A leucine on a helix of the RNA polymerase sigma factor SigD, from Nocardiaceae, lay at the centre of the modelled binding site, where all three CDR loops of a nanobody met it. Structures and outcomes alike were computed rather than measured, with each effect judged by comparing one predicted interface against another.

Target sequence, possibly a single domain of SigD: MTKLQRPDALDGLEVAARHGGAASKARLYCAVRPLAVRRARVELEPHAAELVADAVCRSVVNSVPGRAASDGSLVRLVHSTTRRLIDRTDSKSRIGLPAEIEALPERLREVLIMRLIVGLDVDDTAVVLGRTHAQVLVEQHRALATLSAVAAAAAS

Starting nanobody: QLQLQESGPGLVKPSETLSLTCTVSGGSIKSLVFYWGWIRQPPGKGLEWIGHINSFGNTKYNPSLENRVTISVDTSKNQFSLKLSSVTAADTAVYYCARGEVFQTYFDHRGQGTLVTVSS

That leucine was Leu116, with each chain numbered sequentially and no antibody scheme applied. In the binder's CDR1, Leu32 lay against target Glu100, Ile101 and Leu147, and Val33 against Leu144 and Leu147. In CDR2, Phe56 covered target Ile101, Leu116 and Ile117, while Asn54 and Asn58 hydrogen-bonded to the nearby target backbone. In CDR3, Val102 and Phe103 both reached target Leu116 and Leu144. This design served as the first lead.

The first candidate, Phe34Tyr, was predicted to be neutral. Neither ring made lasting contact with the target from this CDR1 position, so the added hydroxyl had no evident partner there. The starting design remained the current lead.

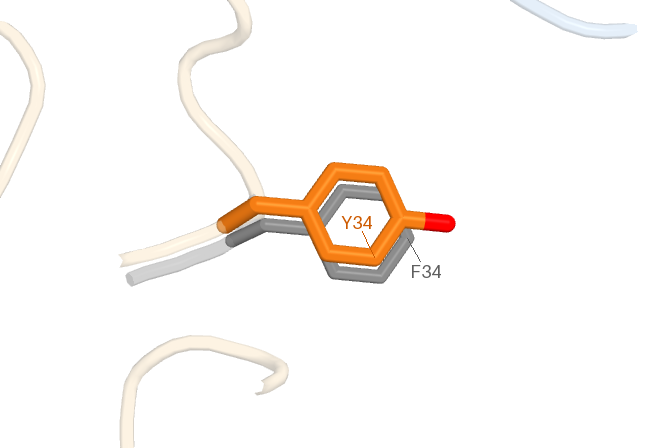
Phe34Tyr, with the old side chain gray and the new one orange; target residues, blue in close-ups, are too distant to appear here. The close-ups each come from a single predicted structure, whose polar contacts are dashed; the text goes by what most predictions agree on, which may be fewer bonds.

Phe56Glu with Thr105Arg was predicted to be strongly deleterious and was dropped. The nanobody could no longer be placed reliably on the target. Phe56 had rested on three aliphatic side chains, a plausibly poor setting for a carboxylate. Thr105 in CDR3 had made no stable contact, although its replacement could also have contributed.

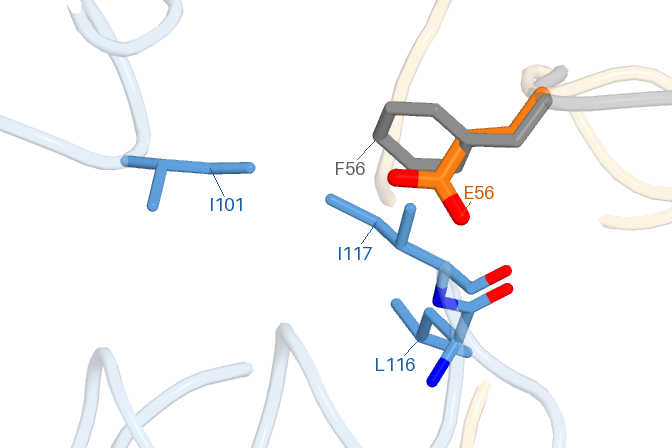
Phe56Glu laid onto the lead's pose, beside target Ile101, Leu116 and Ile117.

Combining Phe56Ala and Asn58Val gave a neutral prediction, leaving the lead unchanged. The small alanine kept only target Ile117, while valine exchanged the asparagine's backbone hydrogen bonds for contact with target Arg38 and Gly119. The nanobody shifted, and its Leu32 left target Leu147. Gains and losses may have cancelled.

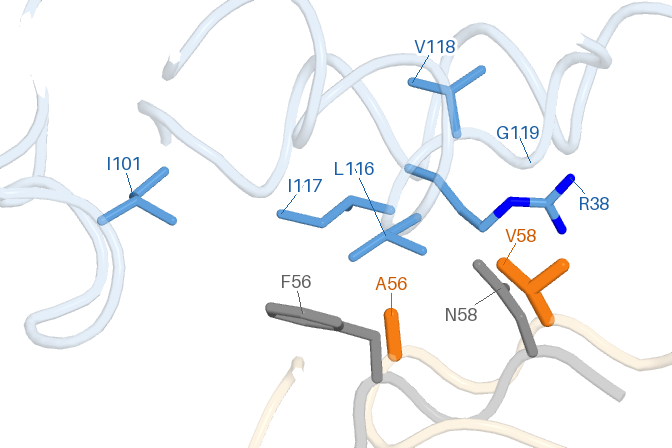
Asn58Val and Phe56Ala with target Arg38, Ile101 and Leu116 through Gly119.

Ser31Lys with Phe56Tyr was predicted to be beneficial. In CDR1, Lys31 grazed target Glu100, where serine had made no lasting contact. Tyr56 retained only target Ile117, and as the pose adjusted, binder Leu32 traded target Leu147 for Leu116. Weak charge attraction or better seating of the loops could explain the gain, but neither substitution was tested alone. Both entered the current lead.

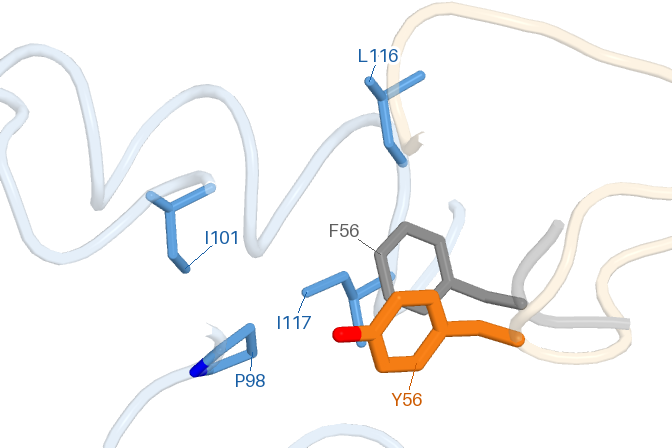
Phe56Tyr among target Pro98, Ile101, Leu116 and Ile117.

For Tyr56Ile with Asn58Ser, the prediction was strongly deleterious, and no dependable binding mode emerged. In the lead, which was kept, Tyr56 leaned on target Ile117, and Asn58 hydrogen-bonded to target Arg38 and the backbone of Leu116 and Ile117. Serine may have been too short to keep those bonds, just as the neighbouring ring was lost.

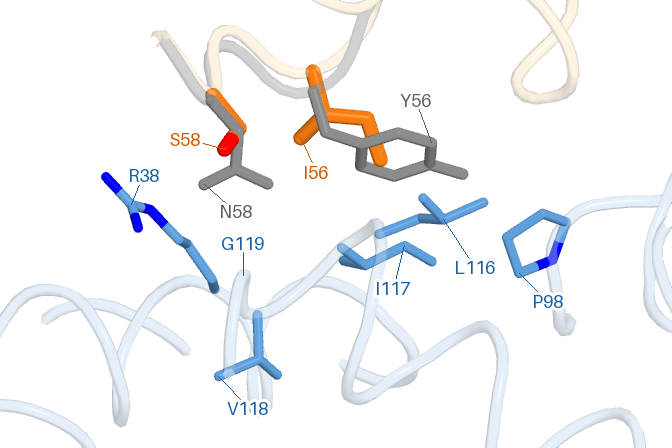
Asn58Ser and Tyr56Ile superimposed on the lead's pose, near target Arg38, Leu116 and Ile117.

The candidate carrying Leu32Asn and Tyr56Val was predicted to be severely deleterious and was set aside. Leu32 had nestled against target Leu112 and Leu116, its backbone hydrogen-bonded to Glu100. A polar amide there and a smaller residue at 56 probably removed hydrophobic contact from two loops, though the new complex was too uncertain to inspect.

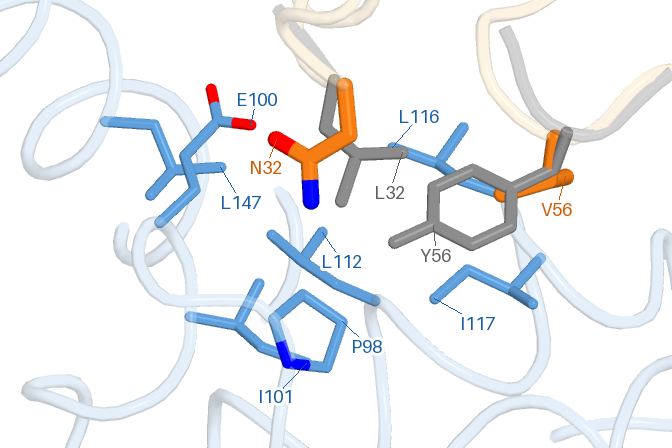
Leu32Asn and Tyr56Val laid onto the lead's pose, with target Glu100, Leu112, Leu116 and Ile117.

Val33Tyr with Val102Phe also came out as strongly deleterious in the prediction. Val33 had sat against target Leu144 and Leu147, whereas tyrosine merely brushed them and Glu100. Phe102 kept target Leu116 but lost Leu144. The larger side chains thus made poorer contact, suggesting too little room for both rings, and the valines stayed.

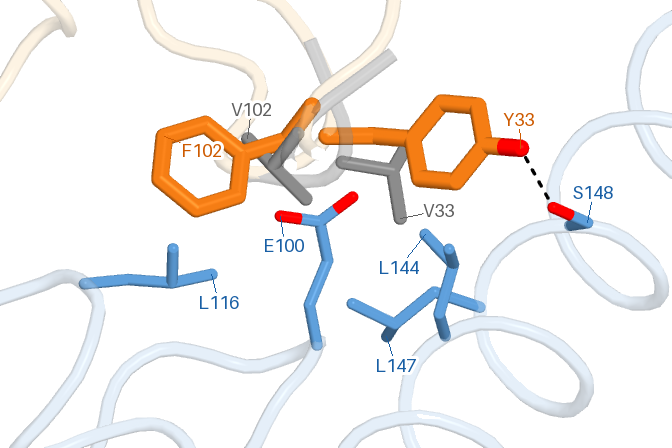
Val33Tyr and Val102Phe facing target Glu100, Leu116, Leu144 and Leu147.

A large deleterious effect was predicted for Tyr56Asp with Val102Glu, so neither was retained. The original residues had touched target Ile117 and the Leu116–Leu144 pair, respectively, and the candidate found no convincing pose. Burying carboxylates against such side chains would strip away their water without supplying a partner, a likely source of the penalty.

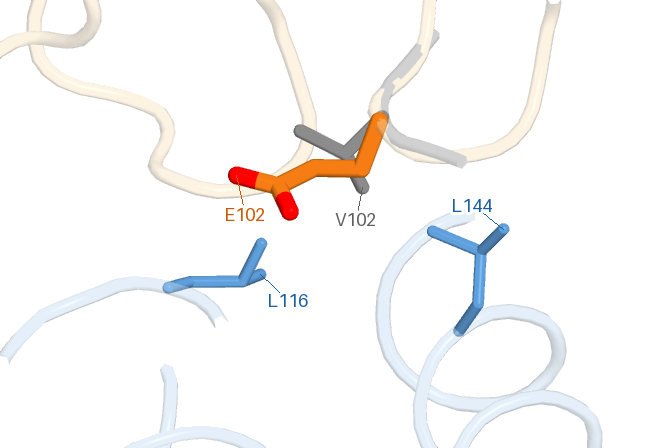
Val102Glu overlaid on the lead's pose, next to target Leu116 and Leu144.

Asn54Trp with Asn58Gln was predicted to be highly deleterious, and the lead stood. Both asparagines had hydrogen-bonded to the backbone of target Leu116, and without them the binding orientation became uncertain. Such bonds demand precise distances, which a bulky indole or a longer amide may have upset.

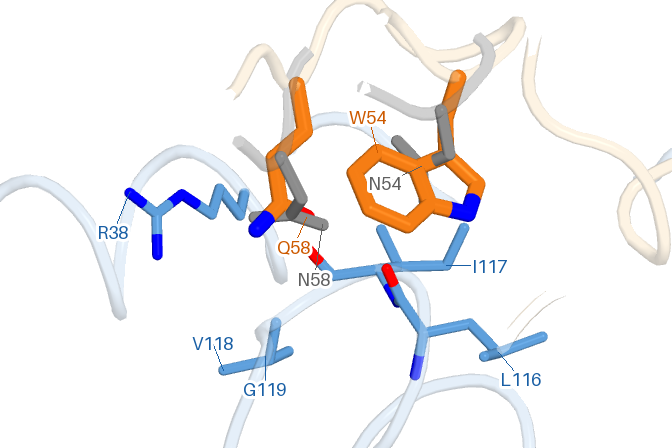
Asn58Gln and Asn54Trp with target Arg38 and Leu116 through Gly119.

Pairing Leu32Lys with Tyr56Val was predicted to be strongly deleterious, again without a trustworthy pose. In the lead's arrangement, lysine would bring a charge toward target Leu112 and Leu116. However, this rejected candidate shared Tyr56Val with the one carrying Leu32Asn, so losing the ring on target Ile117 could account for both results.

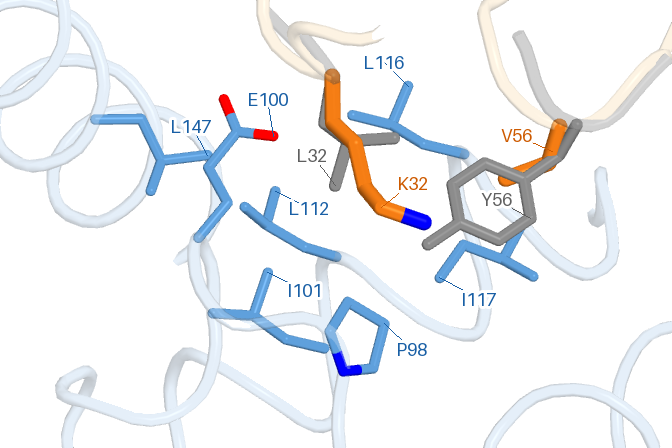
Leu32Lys and Tyr56Val placed on the lead's pose, near target Glu100, Leu112, Leu116 and Ile117.

On its own, Phe103Trp was predicted to be deleterious. Phenylalanine had contacted target Arg115, Leu116 and Gln140, while tryptophan lay against Gln140, His141 and Leu144. Binder Leu32 regained target Leu147, but Val33 lost target Leu144 and Val102 lost target Leu116. The bigger ring seemed to unsettle its neighbours and was not adopted.

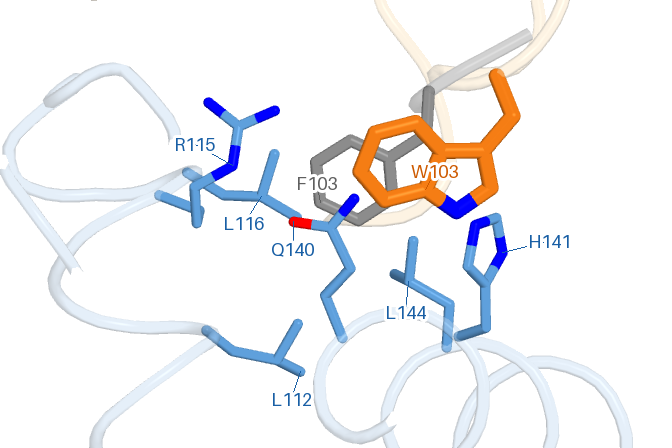
Phe103Trp among target Arg115, Leu116, Gln140, His141 and Leu144.

Phe34Tyr with Asn58Ile was predicted to be beneficial, and the pair joined the current lead. Tyr34 still made no steady contact. Ile58 gave up the asparagine's hydrogen bonds and fitted against target Arg38, Ile117 and Gly119. Because Phe34Tyr alone had been neutral in the starting design, isoleucine was the likelier contributor. Nonpolar packing can outweigh hydrogen bonds that water could supply equally well.

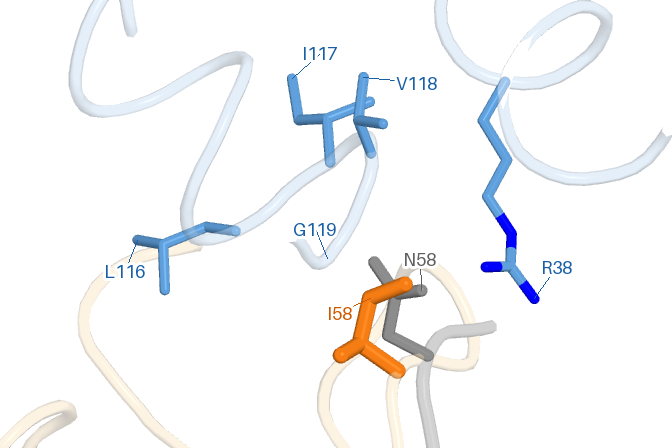
Asn58Ile beside target Arg38 and Leu116 through Gly119.

The prediction for Leu32Val with Asn54Tyr was severely deleterious, and the candidate, lacking a reliable placement, was discarded. Leu32 had touched target Leu116, and Asn54 had bonded to that residue's backbone. Shortening one and swapping the other for a ring may have loosened both holds on the central leucine.

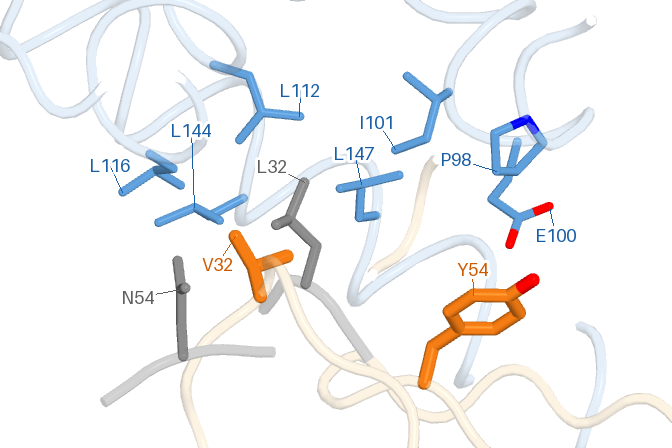
Leu32Val and Asn54Tyr with target Glu100, Ile101, Leu112, Leu116 and Leu147.

Phe103Glu was predicted to be beneficial and was carried into the current lead. The ring had contacted target Leu112, Arg115, Leu116 and Gln140. Glutamate instead hydrogen-bonded to target His141 and lay along His141 and Leu144. Unlike the acids tried at binder positions 56 and 102, this one had an evident polar partner, which probably made its charge worthwhile.

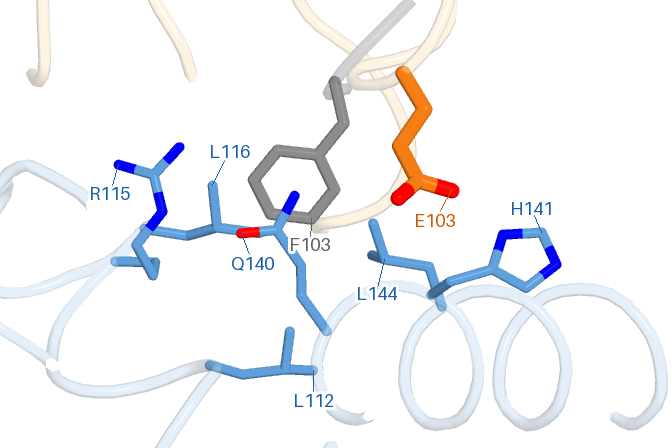
Phe103Glu with target Leu112, Arg115, Leu116, Gln140, His141 and Leu144.

Together, Val33Asn and Tyr56Phe were predicted to be strongly deleterious, and neither was kept. Asn33 gained a hydrogen bond to target Ser148 but lost valine's contact with Leu147, while Phe56 met target Ile117 as tyrosine had. The lost hydrophobic contact was the visible suspect, although removing the tyrosine hydroxyl also undid part of an earlier beneficial pair.

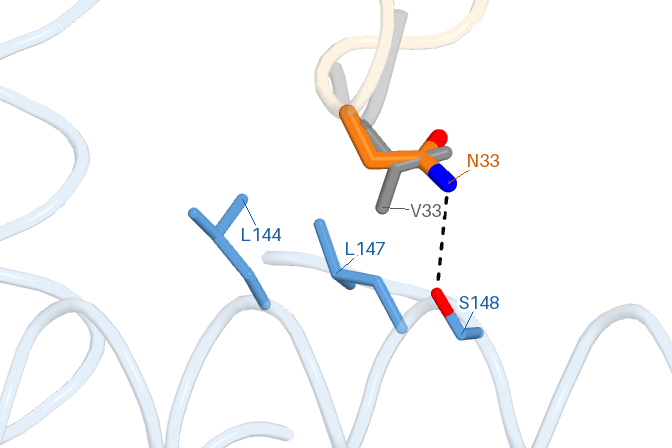
Val33Asn near target Leu144, Leu147 and Ser148.

Lys31Gln with Val33Gln was predicted to be neutral, so the lead was unchanged. Gln31 skimmed target Glu100, as lysine had, and also Ala151, suggesting that the positive charge was dispensable. Gln33 preserved the contact with target Leu147, perhaps because it has one more methylene than asparagine.

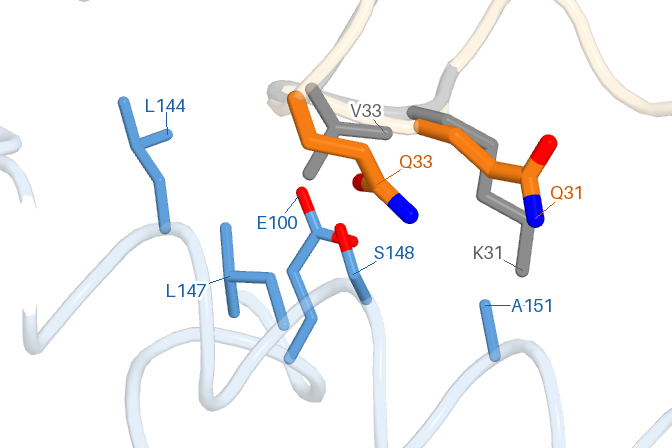
Val33Gln and Lys31Gln with target Glu100, Leu144, Leu147, Ser148 and Ala151.

Ile58Arg had a neutral predicted effect, and isoleucine stayed. Arginine maintained the contacts with target Arg38, Ile117 and Gly119 and added a hydrogen bond to the Ile117 backbone. It also brought its positive charge close to that of Arg38, which may have offset the new bond.

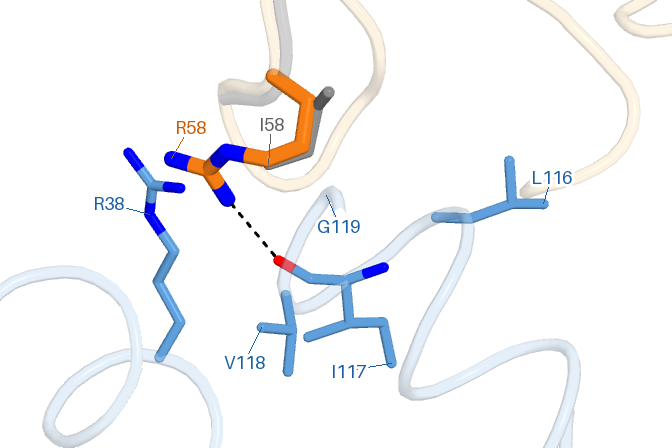
Ile58Arg alongside target Arg38 and Leu116 through Gly119.

The best design overall carried Ser31Lys, Phe34Tyr, Phe56Tyr, Asn58Ile and Phe103Glu. Its interface was modelled with confidence and predicted to be far better than the starting one.

Final sequence: QLQLQESGPGLVKPSETLSLTCTVSGGSIKKLVYYWGWIRQPPGKGLEWIGHINSYGITKYNPSLENRVTISVDTSKNQFSLKLSSVTAADTAVYYCARGEVEQTYFDHRGQGTLVTVSS

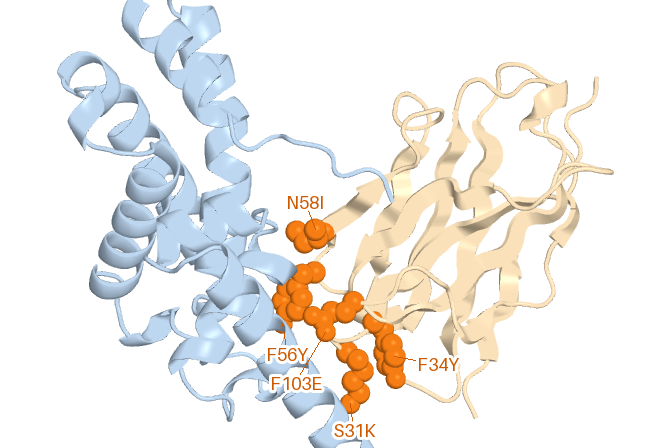
The final complex, with the target pale blue, the binder pale orange and the side chains that differ from the start as orange spheres.

Against this target, the predictions favored a binder that covered the hydrophobic surface of Leu116, Ile117, Leu144 and Leu147 and placed polar groups where they had partners. On the binder, that meant modest aliphatic side chains at Leu32, Val33 and Val102, with glutamine tolerated at 33, and a short amide at Asn54 for the backbone of target Leu116. It also meant tyrosine at 56 over target Ile117, isoleucine or arginine at 58 against target Arg38, Ile117 and Gly119, and glutamate at 103 for target His141. Binder positions 31 and 34 made little or no direct contact.

The predictions disfavored tryptophan at 103. They also went against candidates with aromatic rings at 33, 54 or 102, acids at 56 or 102, polar or shorter residues at 32, asparagine at 33, or valine or isoleucine at 56. Those warnings came from paired substitutions, so they apply most firmly to the combinations tried.